# Varying a nanobody against a DUF4440 domain-containing protein

The target is a DUF4440 domain-containing protein from Desulfuromonadia.

Target sequence: MRSLLALLALLCLAGCSTERRAVEDVMRLREKALATADAPLYASLLSSAYRDKGKDYTAERAELEGMIRGFGPVSYRSLDRTVTVHGADATVAGRYALKVTFRGRPLELAGEETIHLHRETGGWKIVGGL

Starting nanobody, numbered sequentially along the chain: EVQLVESGGGVVQPGGSLRLSCAASGFILGSYNMSWVRQAPGKGPEWVSWISRYFGIIFYADSVKGRFTISRDNSKNTLYLQMNSLRPEDTALYYCARDRFEGDTFVFDYSSQGTLVTVSS

Predicted starting complex, target first:
Amino acid sequence: MRSLLALLALLCLAGCSTERRAVEDVMRLREKALATADAPLYASLLSSAYRDKGKDYTAERAELEGMIRGFGPVSYRSLDRTVTVHGADATVAGRYALKVTFRGRPLELAGEETIHLHRETGGWKIVGGL
Amino acid sequence: EVQLVESGGGVVQPGGSLRLSCAASGFILGSYNMSWVRQAPGKGPEWVSWISRYFGIIFYADSVKGRFTISRDNSKNTLYLQMNSLRPEDTALYYCARDRFEGDTFVFDYSSQGTLVTVSS
């Protein structure tokens, strides 16, 4: 009884750390996709089950691709980040800073975001918050 | 049904201020790019200001930069345009629009009817 509970607790801690790292890897790929204006890479991070604020995967993918075409490279930097994993669901919340050149003008801003992810067979995917 | 209803227009003297509001219904305002557009008498539409869905990136026409401020309040589903240091050339019908922004070209799928702003001494 105690050994099984201790083993289960140890496996949970290792699994939670591994899952947190996997979610952080998705966020690093998102940052790379923004910095290199790589619309296919960004779209690959979205779940086909994406649904948020009245938009599904098809709509969200098209709008993200349009954003990348319109802005070009976007320098995104996380200022602070909290990754919370609960089962097959995760949230990434925090402040960020952006640099972008839009219509010939350099812009700098900061903001806050909460990104929702879900674990799928192919890995963690973004399901909302964008 | 998607609707955009603006308010806050009127007559003001040069140097004065007005705040326009654009209340959205039928959609979540924060999920769309939004624009303010104006049309002066006898002229074509002039894009004034824009706020992007993603990251809240804000952009202004050169003619209003430093004087106008776009903002939104997602809890009230409302877009705002604060207009300061108004000039006679700011006289126009002002309307808000839901903007799909494709590349460097905006594409409006819904707009308000407009509210008249008159700046005269």

All structures and outcomes here are computed predictions, plausible but not confirmed by measurement.

## Round 1

What happens when the starting binder takes Ser31→Arg/Tyr54→Phe/Ile57→Ser? Predicted binding is greatly reduced. Originally, Ser31 touches target Lys53 and Lys55, Tyr54 hydrogen-bonds to target Glu60, and Ile57 rests against target Phe71 and Leu109. The variant cannot be placed reliably. Added positive charge near lysines, a missing hydroxyl and lost hydrophobic contact could each contribute.

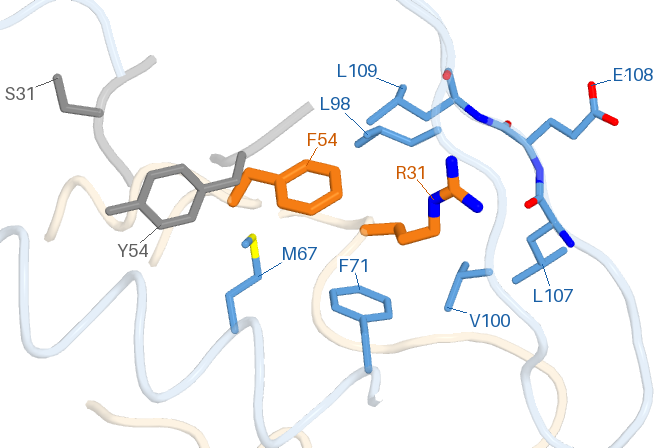
Tyr54→Phe and Ser31→Arg, with old side chains gray, new ones orange, and target residues, including Met67, Phe71 and Leu109, blue. These views use one predicted model apiece and draw its polar contacts as dashes; the text follows the consensus of the predictions, so the two can differ.

## Round 2

Can the binder accommodate Phe59→Gln? This variant comes out far behind the start in the prediction, with no dependable binding position. Phe59, on the flank of the binder's second binding loop (CDR2), lies against target Phe102, Arg103 and Arg105. An aromatic face suits both phenyl and arginine neighbours, and a flexible amide is probably a poor replacement.

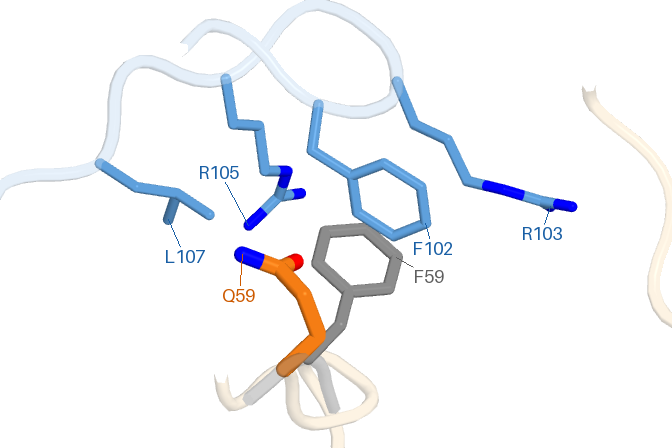
Phe59→Gln with target Phe102, Arg103, Arg105 and Leu107.

## Round 3

How does Tyr54→Ala fare? By the score, it is far inferior to the start. Tyr54 in CDR2 combines its bond to target Glu60 with packing against target Glu63, Leu64, Met67 and Leu130, a mostly helical patch. Alanine has neither the polar group nor the reach, which likely explains why no convincing complex emerges.

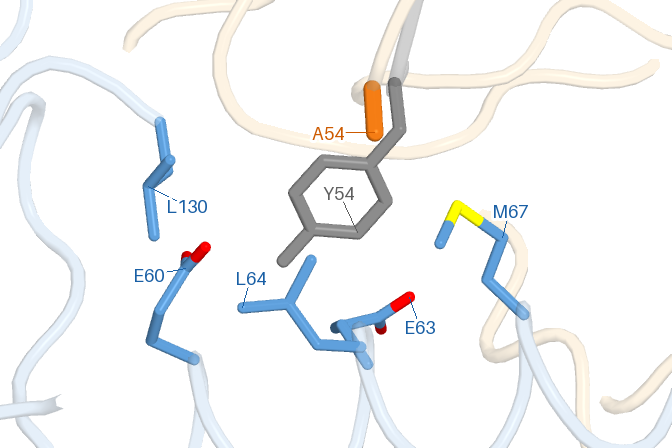
Tyr54→Ala with target Glu60, Glu63, Leu64, Met67 and Leu130.

## Round 4

What about Ile57→Leu/Gly103→Ala/Asp104→Thr? Predicted binding is reduced, so the start remains the current lead. Leucine reshapes the side chain facing target Phe71 and Leu109. In the binder's CDR3, Gly103 originally skims target Gly66, Arg69 and Gly70, while the Asp104 backbone bonds to target Arg103. The variant's placement is uncertain, and no single substitution can be blamed.

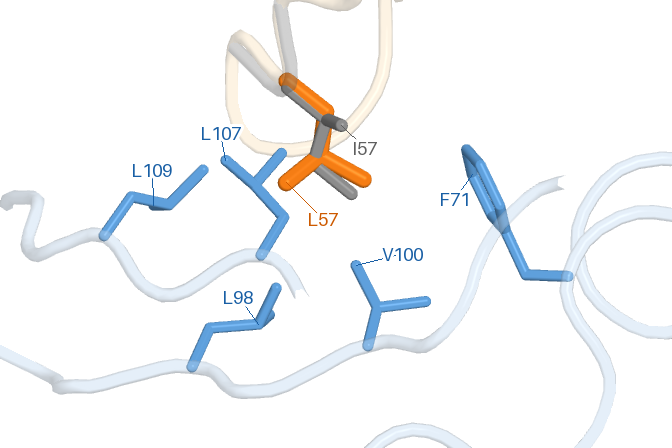
Ile57→Leu with target Phe71, Leu98, Val100, Leu107 and Leu109.

## Round 5

Where does Ser31→Gly, in CDR1, leave the design? It comes out far ahead in the prediction and becomes the current lead. Glycine keeps the backbone hydrogen bond to target Lys55 but gives up serine's packing against target Lys53, which now lies near the like-charged binder Arg53. These contacts do not explain the gain. Glycine may let the loop adopt a more comfortable backbone shape.

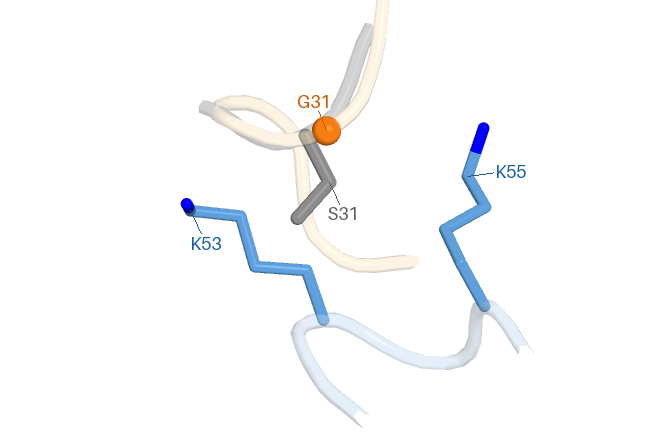
Ser31→Gly with target Lys53 and Lys55.

## Round 6

What does Phe55→Arg do to the current lead? It sharply reduces predicted binding. Binder Phe55 occupies a hydrophobic pocket lined by target Leu34, Tyr76, Tyr96 and Leu98. With arginine the binder finds no settled position, plausibly because burying a charge among these side chains is costly.

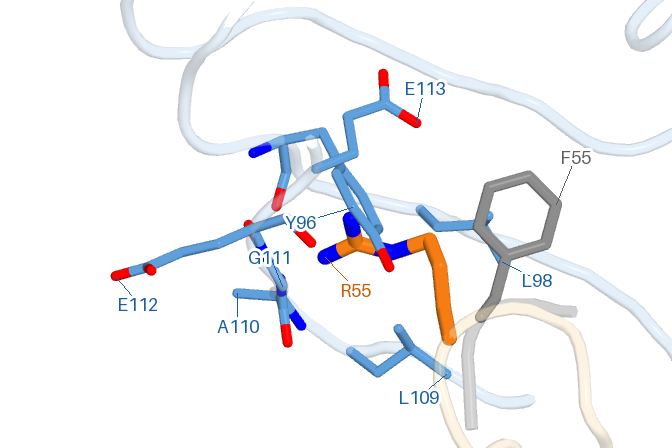
Phe55→Arg laid onto the earlier design's pose, with target residues including Tyr96, Leu98 and Glu113.

## Round 7

How does Trp50→Lys/Phe55→Val/Phe59→Glu compare? The prediction puts it far behind the current lead, without a trustworthy complex. Three binder rings disappear together: Trp50 from target Phe71 and Phe102, Phe55 from the pocket, and Phe59 from target Phe102, Arg103 and Arg105. Glutamate might pair with those arginines, but any such attraction appears insufficient to offset the lost packing.

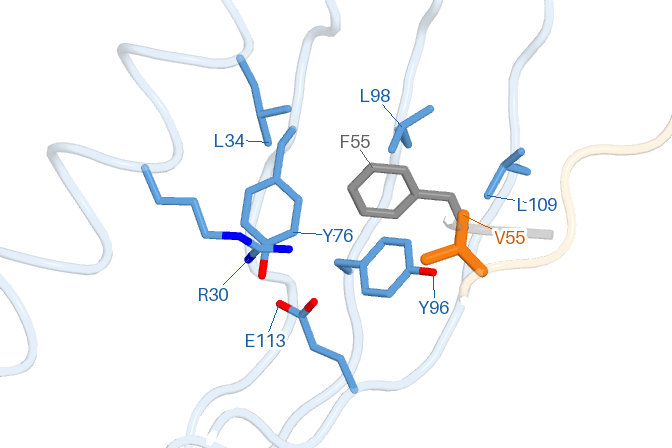
Phe55→Val laid onto the earlier design's pose, with target residues including Leu34, Tyr76 and Tyr96.

## Round 8

What follows from Phe55→Leu/Ile57→Val/Phe106→Asp? The result is far inferior by the score. Leucine puts a smaller side chain at the pocket, valine shortens the one facing target Phe71 and Leu109, and aspartate replaces a ring that leans on target Arg103. The new arrangement is too uncertain to read, so the three effects cannot be separated here.

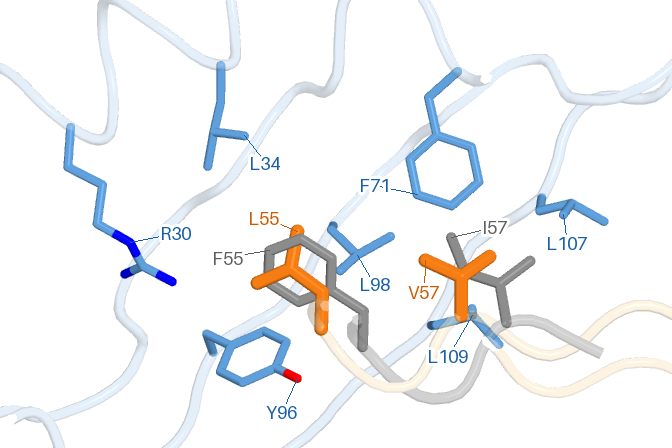
Phe55→Leu and Ile57→Val with target residues including Leu34, Phe71, Tyr96 and Leu109.

## Round 9

Does Trp50→Leu make a difference? Yes, predicted binding is much reduced. Tryptophan spans target Phe71 and Phe102, whereas leucine makes no lasting contact. Binder Phe59 also loses its hold on target Arg103 and Arg105, and a new contact between binder Phe101 and target Phe71 does not compensate. The position seems to need a broad ring as well as hydrophobicity.

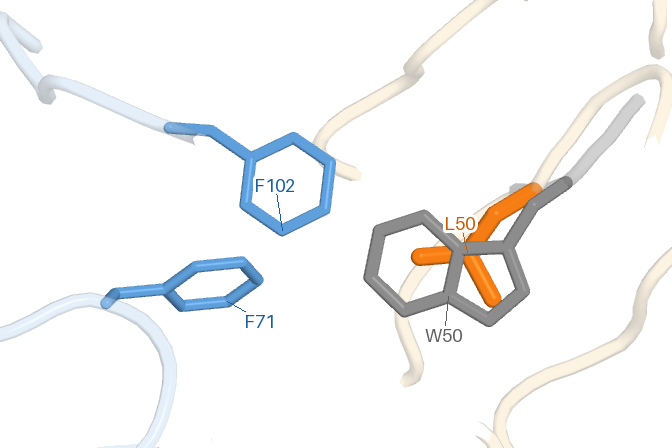
Trp50→Leu with target Phe71 and Phe102.

## Round 10

What does Ile57→Val do on its own? Predicted binding is essentially unchanged, and the current lead keeps isoleucine. Valine still meets target Phe71 and Leu109 and also touches Val100, so either branched side chain appears to fit. This points to the other two substitutions as the likelier trouble in round 8.

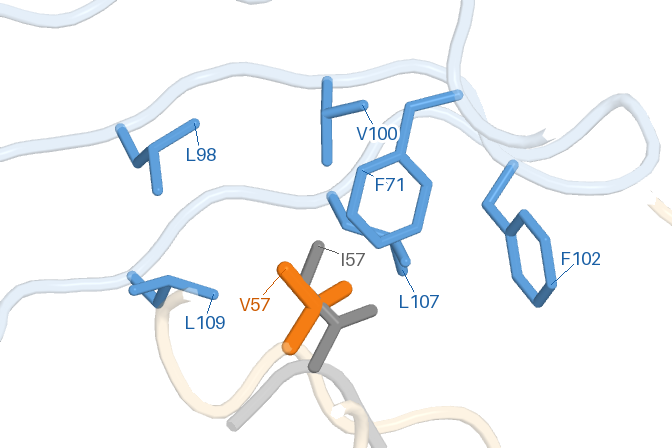
Ile57→Val with target residues including Phe71, Val100 and Leu109.

## Round 11

How does the binder respond to Tyr54→His/Ile57→Val/Phe101→Trp? Predicted binding is improved, and all three substitutions enter the current lead. His54 preserves the bond to target Glu60 and the packing along Glu63, Leu64 and Met67, though it loses Leu130. Val57 touches target Phe71 and Val100.

Where binder Phe101 rests only on target Gly70, Trp101 covers Gly66, Met67, Gly70 and Phe71. Glycines leave an open stretch of helix surface that suits a wide ring. That may account for the gain, although this substitution is not tested alone.

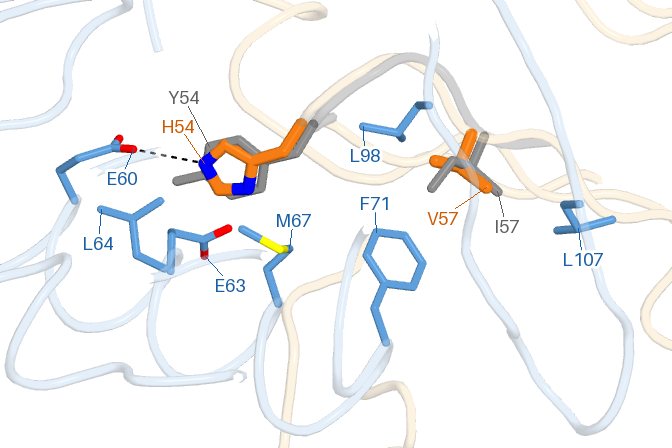
Tyr54→His and Ile57→Val with target residues including Glu60, Met67 and Phe71.

## Round 12

What is the effect of Gly31→Asp/Arg53→Asn/Phe106→Trp? The variant falls far behind in the prediction, with no well-defined placement. It gives up the glycine favored in round 5 and enlarges a ring now touching target Phe102. It also removes binder Arg53, which forms a salt bridge with target Glu60 and bonds to the target's Leu130 backbone. Asparagine may be too short to reach those partners.

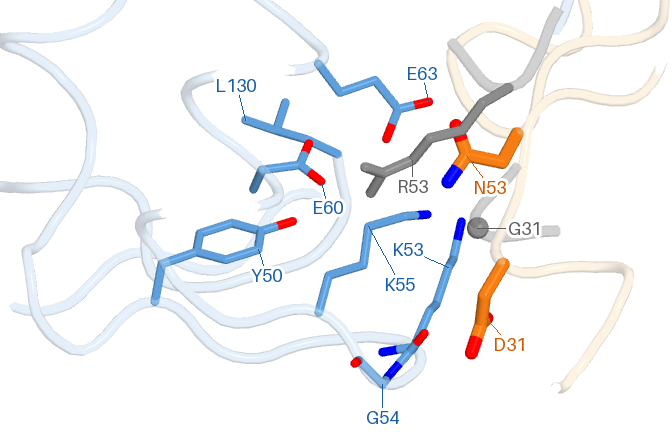
Arg53→Asn and Gly31→Asp with target residues including Lys53, Lys55, Glu60 and Leu130.

## Round 13

Where does Gly30→Asp/Phe55→Trp/Phe106→Val land? It is superior by the score and becomes the current lead. Asp30 forms a salt bridge with target Lys53, which glycine only grazes. Trp55 retains target Leu34, Tyr76, Tyr96 and Leu98 and extends to Met67, Phe71 and Val74, while losing contact with Arg30 and a backbone bond to Tyr96.

Val106 lets go of target Phe102, but binder Trp47 picks up that residue and its neighbour Arg103. A fuller pocket and the new charge pair are both plausible contributors.

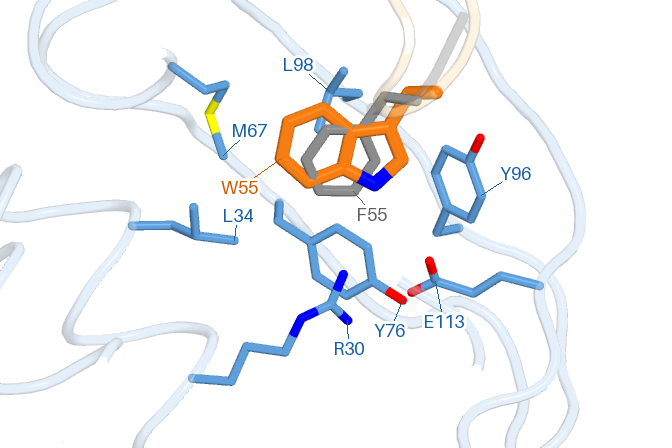
Phe55→Trp with target residues including Leu34, Met67, Tyr76, Tyr96 and Leu98.

## Round 14

What comes of Arg53→Asn/His54→Trp/Trp101→Asn? Predicted binding is greatly reduced, and the complex is no longer modelled with confidence. Both binder residues that bond to target Glu60 change at once, and the ring covering the target helix from Gly66 to Phe71 is removed. Crowding at position 54 or short reach at 53 and 101 could be responsible.

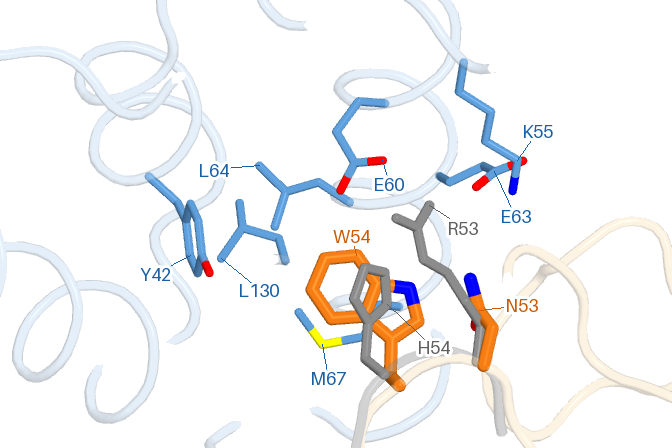
His54→Trp and Arg53→Asn with target residues including Lys55, Glu60, Glu63 and Met67.

## Round 15

How does Asp30→Gly/Arg53→Gln/Phe108→Ser turn out? It comes out ahead in the prediction and takes over as the current lead. Gln53 hydrogen-bonds to target Lys55, Glu60 and the Leu130 backbone, keeping arginine's partners without placing a positive charge beside the target's lysines. Binder Asn33 and Trp101 also gain bonds to target Glu63.

The salt bridges from binder positions 30 and 53 are lost, so neither seems essential. Position 108 has no steady contact before or after. Glutamine offers a reasonable explanation, but its share of the gain is unknown.

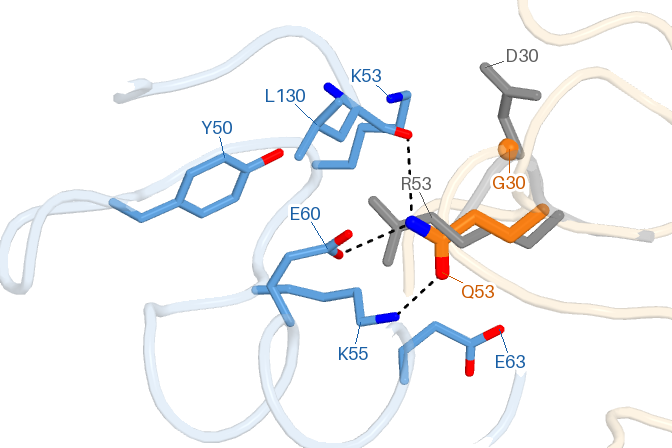
Arg53→Gln and Asp30→Gly with target residues including Lys53, Lys55, Glu60 and Leu130.

## Round 16

What happens with Ser52→Phe/Gln53→Arg/Trp101→Phe? The variant is about level by the score, and the current lead stays. Phe52 packs against target Phe71 and Phe102, where serine only brushes Phe71, but binder Trp50 loses Phe71 and binder Trp47 loses Phe102 and Arg103. Arg53 restores the salt bridge to target Glu60 along with the like charge near Lys55. Phe101 still covers the helix but lacks tryptophan's contacts with target Glu63 and Phe102. Gains and losses may roughly cancel.

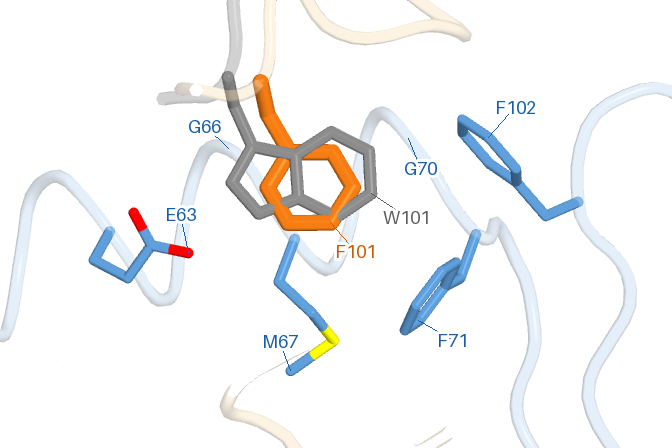
Trp101→Phe with target Glu63, Gly66, Met67, Gly70, Phe71 and Phe102.

## What this target wants from a binder

The best design overall comes from round 15. It is far ahead of the start in the prediction, has a confidently modelled interface, and carries Ser31→Gly/Arg53→Gln/Tyr54→His/Phe55→Trp/Ile57→Val/Phe101→Trp/Phe106→Val/Phe108→Ser.

Its sequence is: EVQLVESGGGVVQPGGSLRLSCAASGFILGGYNMSWVRQAPGKGPEWVSWISQHWGVIFYADSVKGRFTISRDNSKNTLYLQMNSLRPEDTALYYCARDRWEGDTVVSDYSSQGTLVTVSS

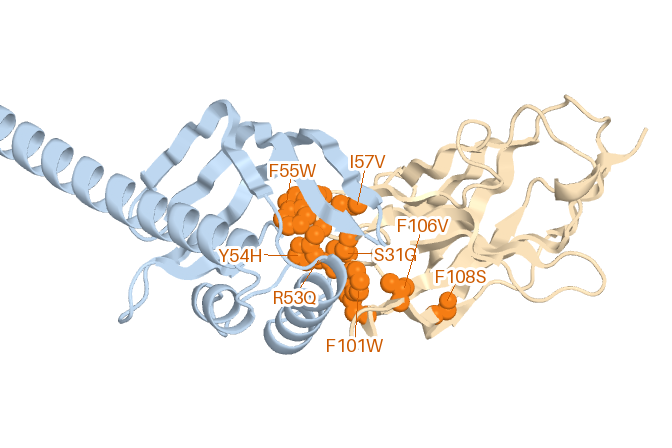
The whole final complex, with the target pale blue, the binder pale orange, and side chains that differ from the start as orange spheres.

The predictions favor an aromatic core. Binder position 55 takes tryptophan or phenylalanine in the pocket formed by target Leu34, Tyr76, Tyr96 and Leu98. Trp50 bridges target Phe71 and Phe102, and Phe59 lies against target Phe102, Arg103 and Arg105. A broad ring at binder position 101 covers the target helix near Gly66 and Gly70, while valine and isoleucine serve about equally at 57.

At the polar edge, the predictions favor glycine at binder position 31 and a moderately sized, hydrogen-bonding ring at 54, either histidine or tyrosine, facing target Glu60. Position 53 suits glutamine or arginine, both long enough to reach target Glu60 and the Leu130 backbone.

The clearest things to avoid are arginine in the hydrophobic pocket and smaller, nonaromatic replacements at binder positions 50, 54 and 59, each of which sharply reduces predicted binding on its own. Charged residues at 31, asparagine at 53, and phenylalanine or tryptophan at 54 appear only in combinations that fall behind, so the case against each is less certain.